Mutations in a minibinder designed against an archaeal CBS domain-containing protein

The target is a CBS domain-containing protein from Archaea.

Target sequence: MEIVLEDKKVKDVMTVEVISVNISHPISKVISILSTRDVSGVVVVDNVGDVVGIISAMDIFKLFDGDKKVKLNYYAEDVMTPYTITIMPGADLYEAGRLMLENGIHRLVVTESPLRKRPIGIISSTDIIKEIKNLI

Starting binder sequence: MDDDDDGDDEEERQIAVMSLRHDIRNLASQVRHQRKRVEVDDELEPELEQLEALVEKYENSDDPDVLKILEFLLLQALKKLMKIRIQQIREEDQ

The predicted pose of the binder on its target:
């Protein structure tokens, strides 16, 4: 059995509601978003709205490397995974999955253009797997 | 005349190069920003100086393989600086 992913576009599968924070926002705001919203990651943007990184629960766990007293006096830019890898909404799911694999990442920020990194969506490995299930 | 295919390939290559150059400029800016926020040890300082020299020399390269290497080096430096920043904040508290 084989499936065809080339006809499935990122824009058709991606999560369109992008939750973002500015680089200077406190990490407590990111934790609140991760705990109360059904999102796998929070996009970090600079002062002009371009993507500079993403924060997931694993990024928060970077703060657990020390004694058992976890300090939270960090900004989003301190904790984020810096992220220059994005994808266009017109790319197919095969391309998205390959990009995730090649870079060892589980999420891609979908941007308007390769030169203006404004986030318009997020696509995750889980989103791709759900689509594969629909094609079986 | 059979130029359409050559033109598409060259345009695609130029878009890729421009995108990589933008990524490199963004990463270099982030490295410079983070460097101001931490104290860098004697082992990392010359690495950052060498990296800045490479950025100055190659940030406008037309060779995407050169740009990809530079992007990787900048990303690794940025991750090191961010790790130092977290450790520094952890240790600053009185």
């Amino acid at each position: 059995m084989e499936i065809v992913l080339e006809d499935k576009k990122v824009k058709d599968v991606m999560t369109v509601e992008v939750i973002s924070v500015n680089i200077s926002h406190p990490i407590s705001k990111v934790i609140s978003i991760l705990s109360t919203r059904d999102v796998s990651g929070v996009v970090v943007v600079d002062n002009v709205g371009d993507v500079v990184g993403i924060i997931s629960a694993m990024d928060i766990f970077k703060l657990f490397d020390g004694d058992k007293k976890v300090k939270l006096n960090y900004y989003a830019e301190d904790v984020m995974t810096p992220y220059t890898i994005t994808i266009m909404p017109g790319a197919d799911l095969y391309e998205a999955g390959r990009l995730m694999l090649e870079n060892g990442i589980h999420r891609l920020v979908v941007t308007e253009s390769p030169l203006r990194k404004r986030p318009i969506g997020i696509i995750s490995s889980t989103d791709i797997i759900k689509e594969i299930k629909n094609l079986i | 005349m059979d130029d359409d295919d050559d033109g598409d390939d060259e345009e695609e290559r130029q878009i890729a190069v421009m995108s990589l150059r933008h990524d490199i400029r963004n990463l270099a800016s982030q490295v410079r920003h983070q460097r101001k926020r931490v104290e860098v040890d004697d082992e990392l300082e010359p690495e950052l100086e060498q990296l800045e020299a490479l950025v100055e020399k190659y940030e406008n390269s037309d060779d995407p393989d050169v740009l990809k290497i530079l992007e990787f080096l900048l990303l690794q430096a940025l991750k090191k600086l961010m790790k130092i920043r977290i450790q520094q904040i952890r240790e600053e508290d009185q």

All structures here are predicted, and each statement about binding is computed from them rather than measured.

Variant 1 introduces N26Y+M82W+I89L into the starting design, the initial template. Binder N26 in helix 1 grazes target V51 and V52, while in helix 3 M82 rests on target M80 and P82, and I89 on target Y74. The mutations are predicted to weaken binding greatly. No reliable complex emerges; tryptophan may be too bulky at position 82, but its effect is not isolated.

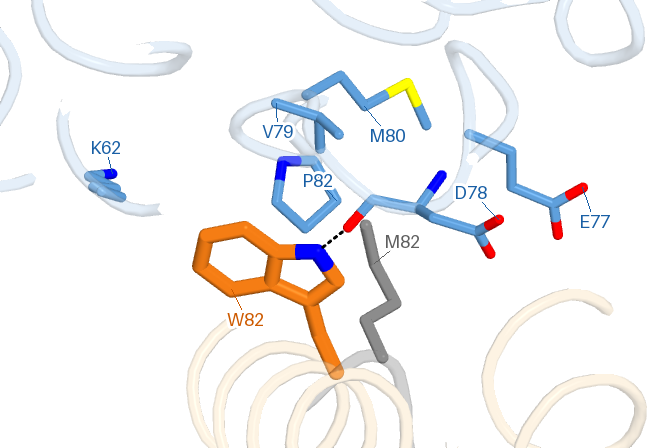
M82W near target M80 and P82, with the old side chain gray, the new one orange and target residues blue. The close-ups each come from a single predicted structure, whose polar contacts are dashed; the text goes by what most predictions agree on, which may be fewer bonds.

Variant 2, H22E+E71N+L78I+D93V, alters H22 (helix 1), L78 (helix 3) and D93 (loop), which touch target L115, P82 and K71 respectively, and E71 (helix 3), which hydrogen-bonds to target T84. Affinity is expected to be sharply reduced. The binder cannot be placed with confidence, perhaps because widely separated contacts are disturbed together.

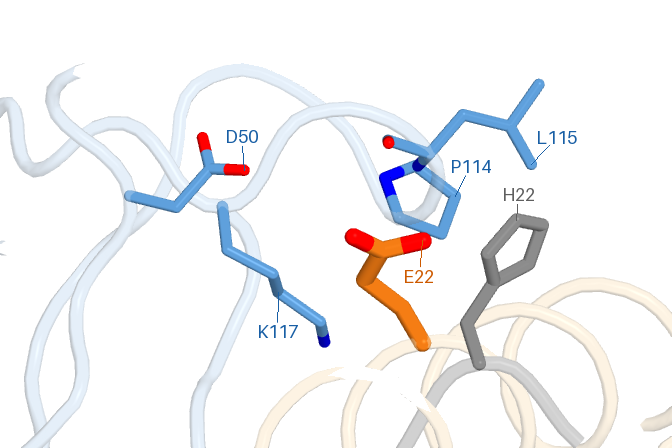
H22E beside target D50, L115 and K117.

Variant 3 carries V66Q+L75V+I89V, all in helix 3. V66 has no stable contact, L75 lies against target P82, and I89 against target Y74. This set is predicted to strengthen binding and becomes the template. V75 now meets target Y83, and V89 keeps target Y74. Binder I15 reaches target P114 and Q34 hydrogen-bonds to the target E77 backbone, although R37 loses its salt bridge to that glutamate. The shorter valines may let the helices settle more favorably.

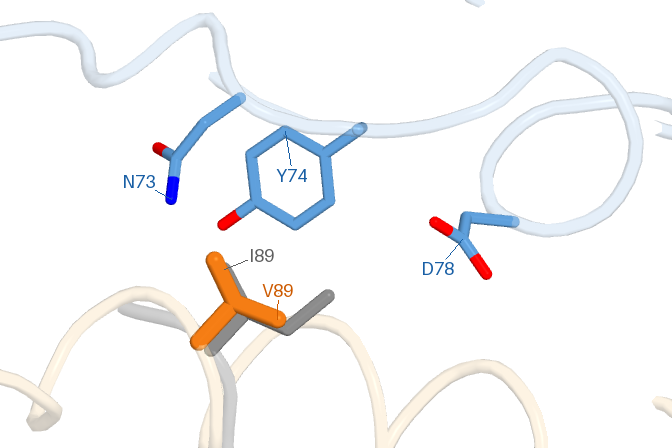
I89V with target N73, Y74 and D78.

In variant 4, Q30V+H33K+L78M+V89D, the helix 1 positions are Q30, against target V52, and H33, hydrogen-bonded to target E77. L78 and V89 cover target P82 and Y74. Binding is predicted to weaken markedly, and no dependable pose is found. One plausible cost is a carboxylate pressed against the target's tyrosine ring.

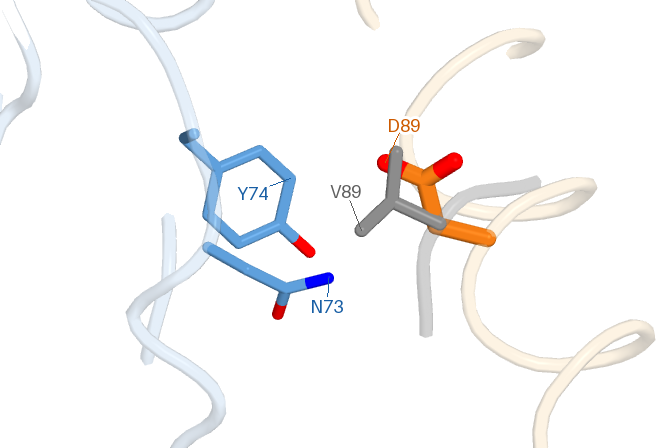
V89D near target N73 and Y74, with the variant superposed on the template's pose.

Variant 5, Q30R+L78E+R85K, replaces the residues on target V52 and P82, together with helix 3 residue R85, which forms a salt bridge with target D78. It is expected to reduce affinity substantially. The binder shifts, and none of the new side chains holds a contact. Glutamate probably suits the nonpolar proline ring poorly, and lysine may lack the reach of arginine.

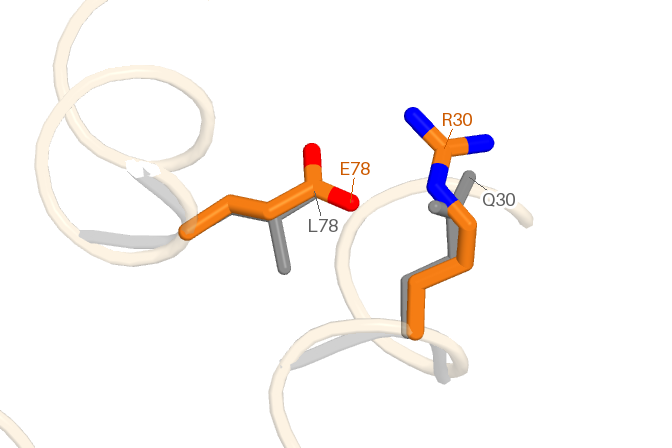
Q30R and L78E, with the old binder superposed on the new pose.

Variant 6 is Q30M+H33Y+I86Y+E92Y. Q30 and H33 face target V52 and E77, I86 in helix 3 nestles against target L63 and Y74, and loop residue E92 brushes target K71. The combination is predicted to weaken binding severely. With no trustworthy complex, crowding by the added tyrosines is only a conjecture.

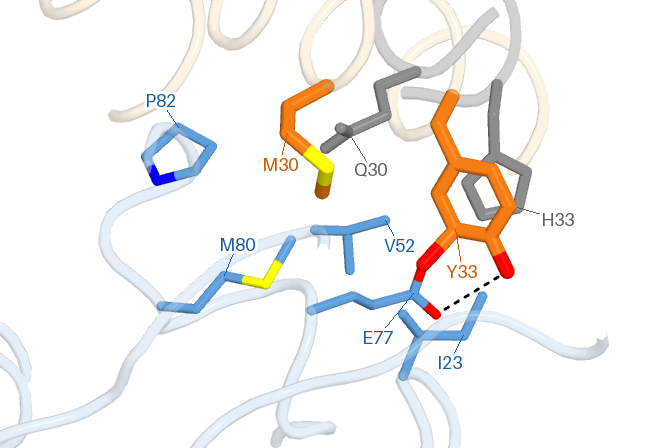
Q30M and H33Y near target I23, V52 and E77.

Variant 7 makes S19M+R37K+M82L. In helix 1, S19 hydrogen-bonds to target K117 and R37 pairs with target D78, while M82 lies over target M80 and P82. A large reduction in affinity is expected. The placement becomes uncertain, possibly because methionine cannot replace the serine hydroxyl and lysine alters the salt bridge geometry.

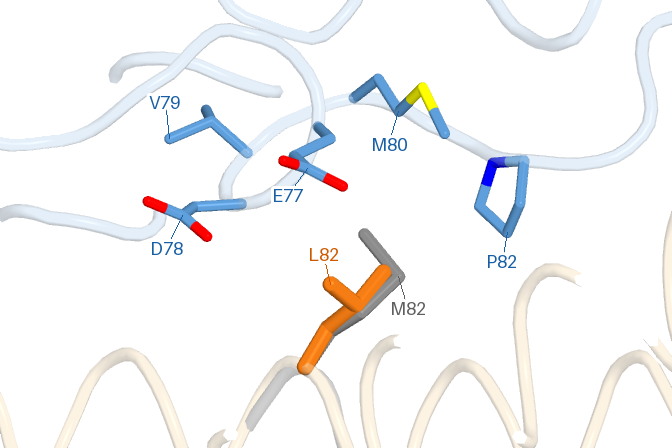
M82L near target M80 and P82, with the variant superposed on the template's pose.

Variant 8, R37A+L78M+I86M, changes the arginine paired with target D78 and the branched residues on target P82, L63 and Y74. These mutations are predicted to weaken binding greatly, leaving no well-defined complex. Alanine cannot form the salt bridge, and flexible methionines may fit less snugly.

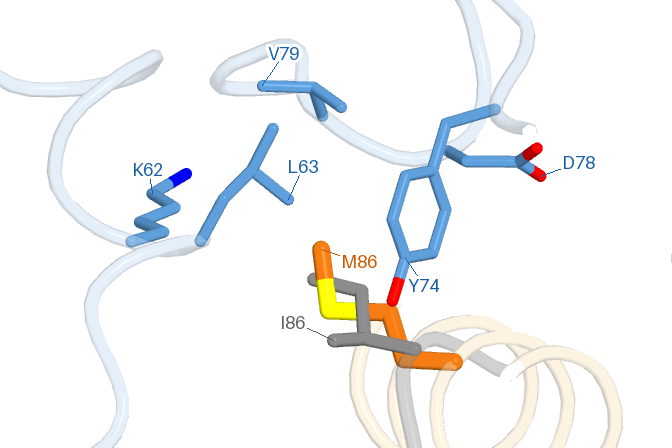
I86M among target L63, Y74 and V79.

Variant 9 combines L27Y+V75A+V89R+R90Q. L27 in helix 1 skims target Y83, V75 rests on that ring, V89 touches target Y74, and R90 in helix 3 hydrogen-bonds to the target D65 backbone. Affinity is expected to be much reduced. No credible pose results; losing the nonpolar valine contacts with the target's tyrosines is a possible cause.

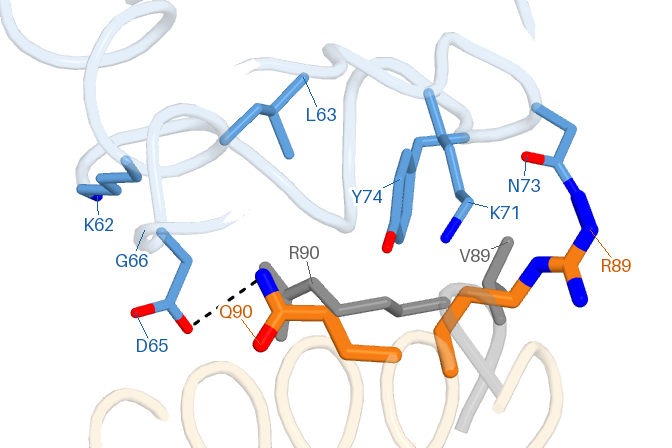
R90Q and V89R near target D65, K71 and Y74.

Variant 10, F72A+M82Q+R90Q, is confined to helix 3. F72 has no lasting contact, M82 covers target M80 and P82, and R90 engages target D65. Predicted binding is essentially unchanged, and the template stays. Q82 hydrogen-bonds to the backbone of target E77 and M80, and Q90 to that of target L63. These polar contacts may roughly repay those given up.

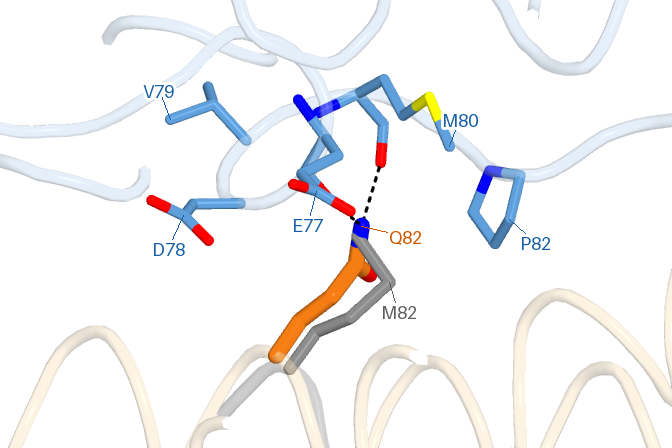
M82Q beside target E77, D78 and M80.

Variant 11 carries I15L+H33Y+Q34R+V89T. In helix 1, I15 touches target P114, and H33 and Q34 hydrogen-bond to target E77; V89 sits on target Y74. The set is predicted to weaken binding. Y33, R34 and T89 keep the same partners, but L15 only grazes its proline, and binder Q30, R37 and R85 lose packing against target V52, E77 and D78. A generally looser fit seems the likely explanation.

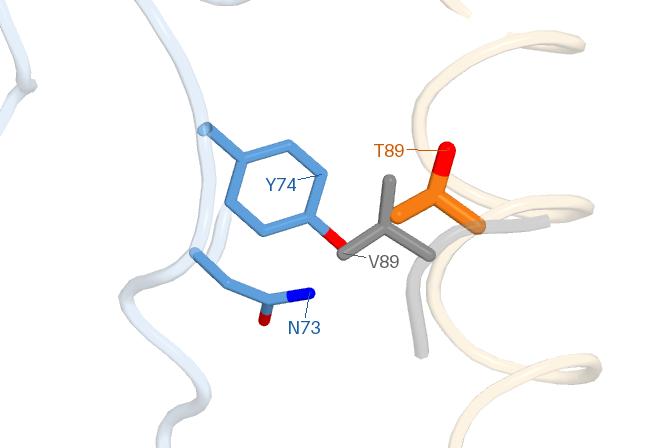
V89T next to target N73 and Y74.

Variant 12 is M18Q+H33R+F72A+M82Q. M18 in helix 1 lightly touches target L115, H33 hydrogen-bonds to target E77, F72 has no steady partner, and M82 lies on target M80 and P82. This variant is expected to enhance affinity and is adopted as the template. R33 forms a salt bridge with target E77 and leans on target I23, Q18 settles against target L115, and Q82 repeats its backbone hydrogen bonds. Binder Q34 and R37 also gain contacts with target D78 and Y75. Comparison with variant 10 suggests that H33R or M18Q matters, although R90Q could have masked a benefit there.

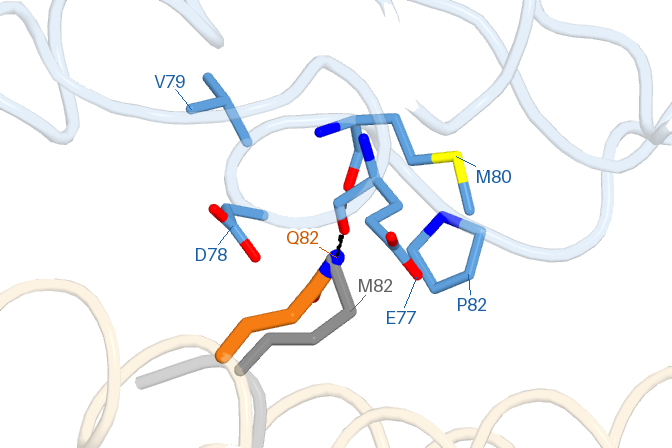
M82Q with target E77, D78, V79, M80 and P82.

Variant 13, R33Y+L78F+V89A+R90K, replaces the arginine paired with target E77 and the side chains against target P82, Y74 and G66. Binding is predicted to weaken considerably. F78 spans target M80 and P82 and A89 still meets target Y74, but Y33 merely rests on target E77, and K90 retains only a backbone hydrogen bond with target K71. The added aromatic surface apparently fails to offset the lost charge pair and smaller side chains.

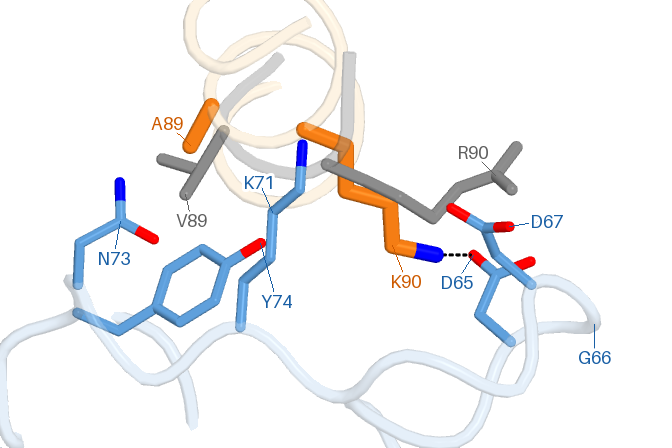
R90K and V89A near target G66, K71 and Y74.

Variant 14 introduces R33N+Q82E+R85L. R33 and R85 form salt bridges with target E77 and D78, and Q82 bonds to the neighboring target backbone. The mutations are expected to reduce affinity steeply. The binder adopts a different pose in which none of these positions keeps a contact. Removing positive charges while adding a negative one probably makes this face incompatible with the acidic patch.

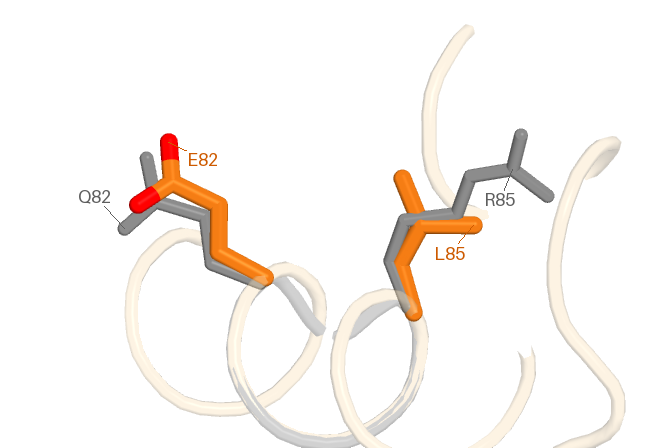
Q82E and R85L, with the old binder superposed on the new pose.

Variant 15 makes N26S+P64I+E71I+K79Q. In the current template N26 hydrogen-bonds to target D46; in helix 3, P64 and E71 lack stable contacts, and K79 lies against target P82. Binding is predicted to strengthen, and this becomes the template. I71 packs against target Y83, binder D23 gains a hydrogen bond to the same tyrosine, and Q79 keeps the proline contact, while S26 only brushes target V52. Better enclosure of the tyrosine may outweigh the lost hydrogen bond, though no mutation is tested alone.

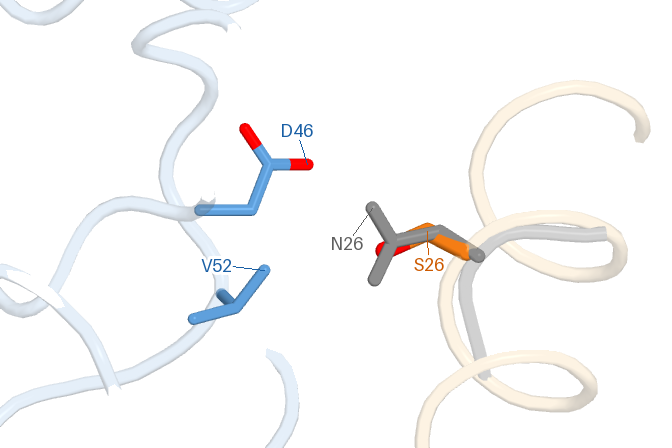
N26S near target D46 and V52.

Variant 16 is H22E+L27Y+R85Y+R90H. H22 hydrogen-bonds to target D50, L27 rests on target Y83, R85 pairs with target D78, and R90 engages target D65. Affinity is expected to be greatly reduced. Y27 and H90 find hydrogen bonds to target Y83 and D67, but E22 loses target D50, Y85 offers packing without a salt bridge, and binder D23 loses its bond to target Y83. Poorer charge matching with the target's aspartates is a likely cause.

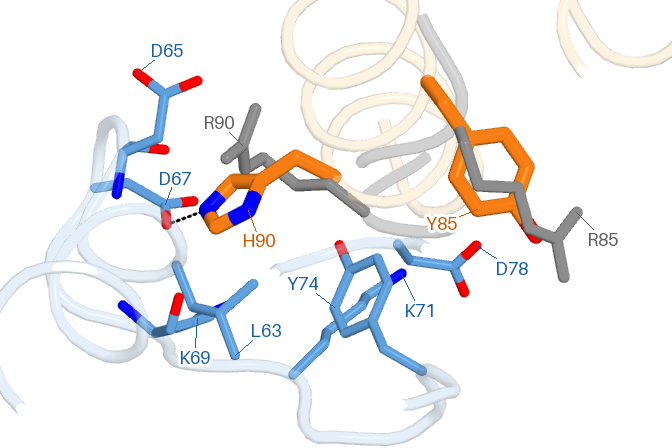
R90H and R85Y among target D65, D67, Y74 and D78.

Variant 17, R25A+S61G+R90Q, changes R25 (helix 1) and S61 (loop), neither in steady contact, and R90, bonded to the target D65 backbone. It is predicted to leave binding about the same and is not carried forward. Q90 gives up target D65 but keeps the backbone hydrogen bond with target K71. As in variant 10, this arginine side chain appears dispensable.

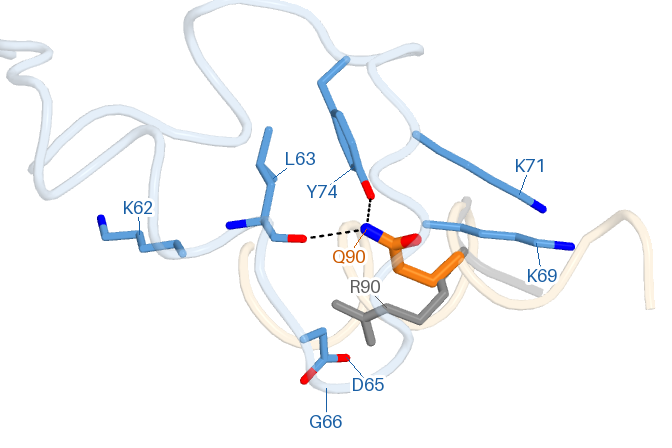
R90Q near target L63, D65 and K71.

Variant 18 combines L20F+S26P+L27F+I86F. In helix 1, L20 and S26 graze target Y83 and V52, and L27 lies on target Y83; I86 sits against target L63 and Y74. The set is predicted to weaken binding strongly. F27 and F86 extend their contacts to target P82 and to target K62 and V79, respectively, yet binder D23 and Q30 lose target Y83 and V52. Proline may distort helix 1, or the larger rings may prop the surfaces apart.

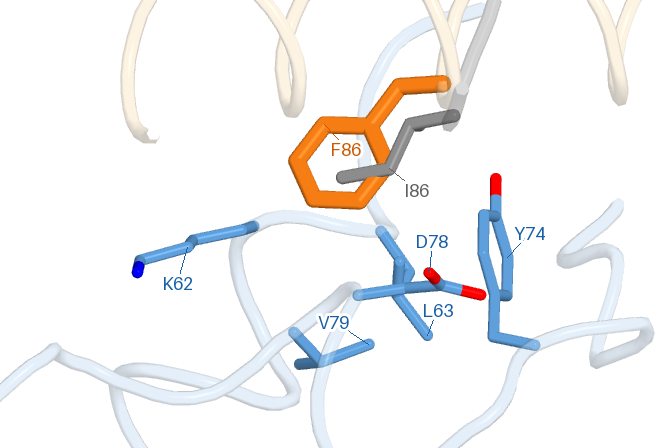
I86F among target K62, L63, Y74 and V79.

Variant 19 carries H22K+I69R+I71V+L74S. H22 hydrogen-bonds to target D50 and I71 touches target Y83, whereas I69 and L74 in helix 3 have no persistent partners. Little change in affinity is expected, and the template is retained. K22 forms a salt bridge with target D50, and V71 stays on the tyrosine, suggesting that both can fill the earlier roles.

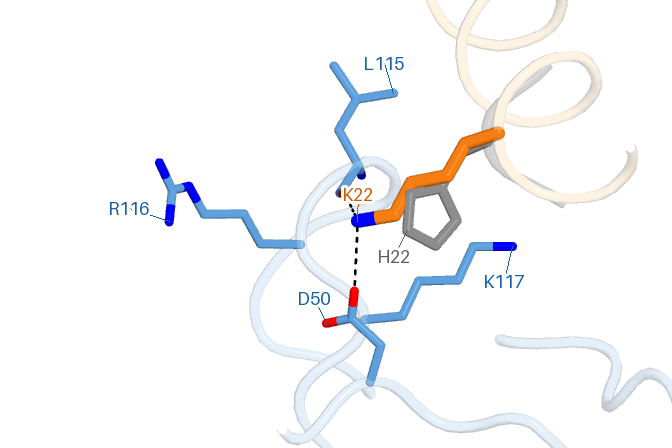
H22K beside target D50, L115 and K117.

The best design overall is variant 15, which accumulates V66Q+L75V+I89V, M18Q+H33R+F72A+M82Q and N26S+P64I+E71I+K79Q. Together these are predicted to strengthen binding greatly over the starting design, and the interface is modelled with confidence.

Final binder sequence: MDDDDDGDDEEERQIAVQSLRHDIRSLASQVRRQRKRVEVDDELEPELEQLEALVEKYENSDDIDQLKILIALLVQALQKLQKIRIQQVREEDQ

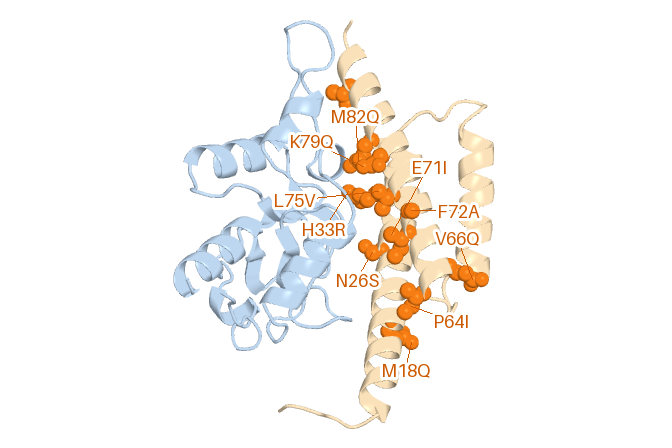
The final complex, with the target pale blue, the binder pale orange and side chains that differ from the start as orange spheres.

The predictions favor a binder whose helices 1 and 3 meet the target's acidic E77 and D78 with arginines at positions 33, 37 and 85, supported by glutamines at 34 and 82 that hydrogen-bond to the target backbone. On the nonpolar surfaces they favor moderately sized aliphatic residues: L27, I71 and V75 around target Y83, L78 on target P82, and I86 and V89 on target Y74. Binder Q30 covers target V52, D23 links target Y83 and K117, and position 22 accepts histidine or lysine opposite target D50. Position 90 tolerates glutamine.

The predictions disfavor acidic residues at binder positions 22, 78, 82 and 89, aromatic rings at 27, 78, 82 and 86, tyrosine at 33, and proline within helix 1. Even lysine at 33, 37 or 85 appears only in variants with much weaker predicted binding. Because every variant combines several mutations, these preferences are inferred from patterns rather than established one residue at a time.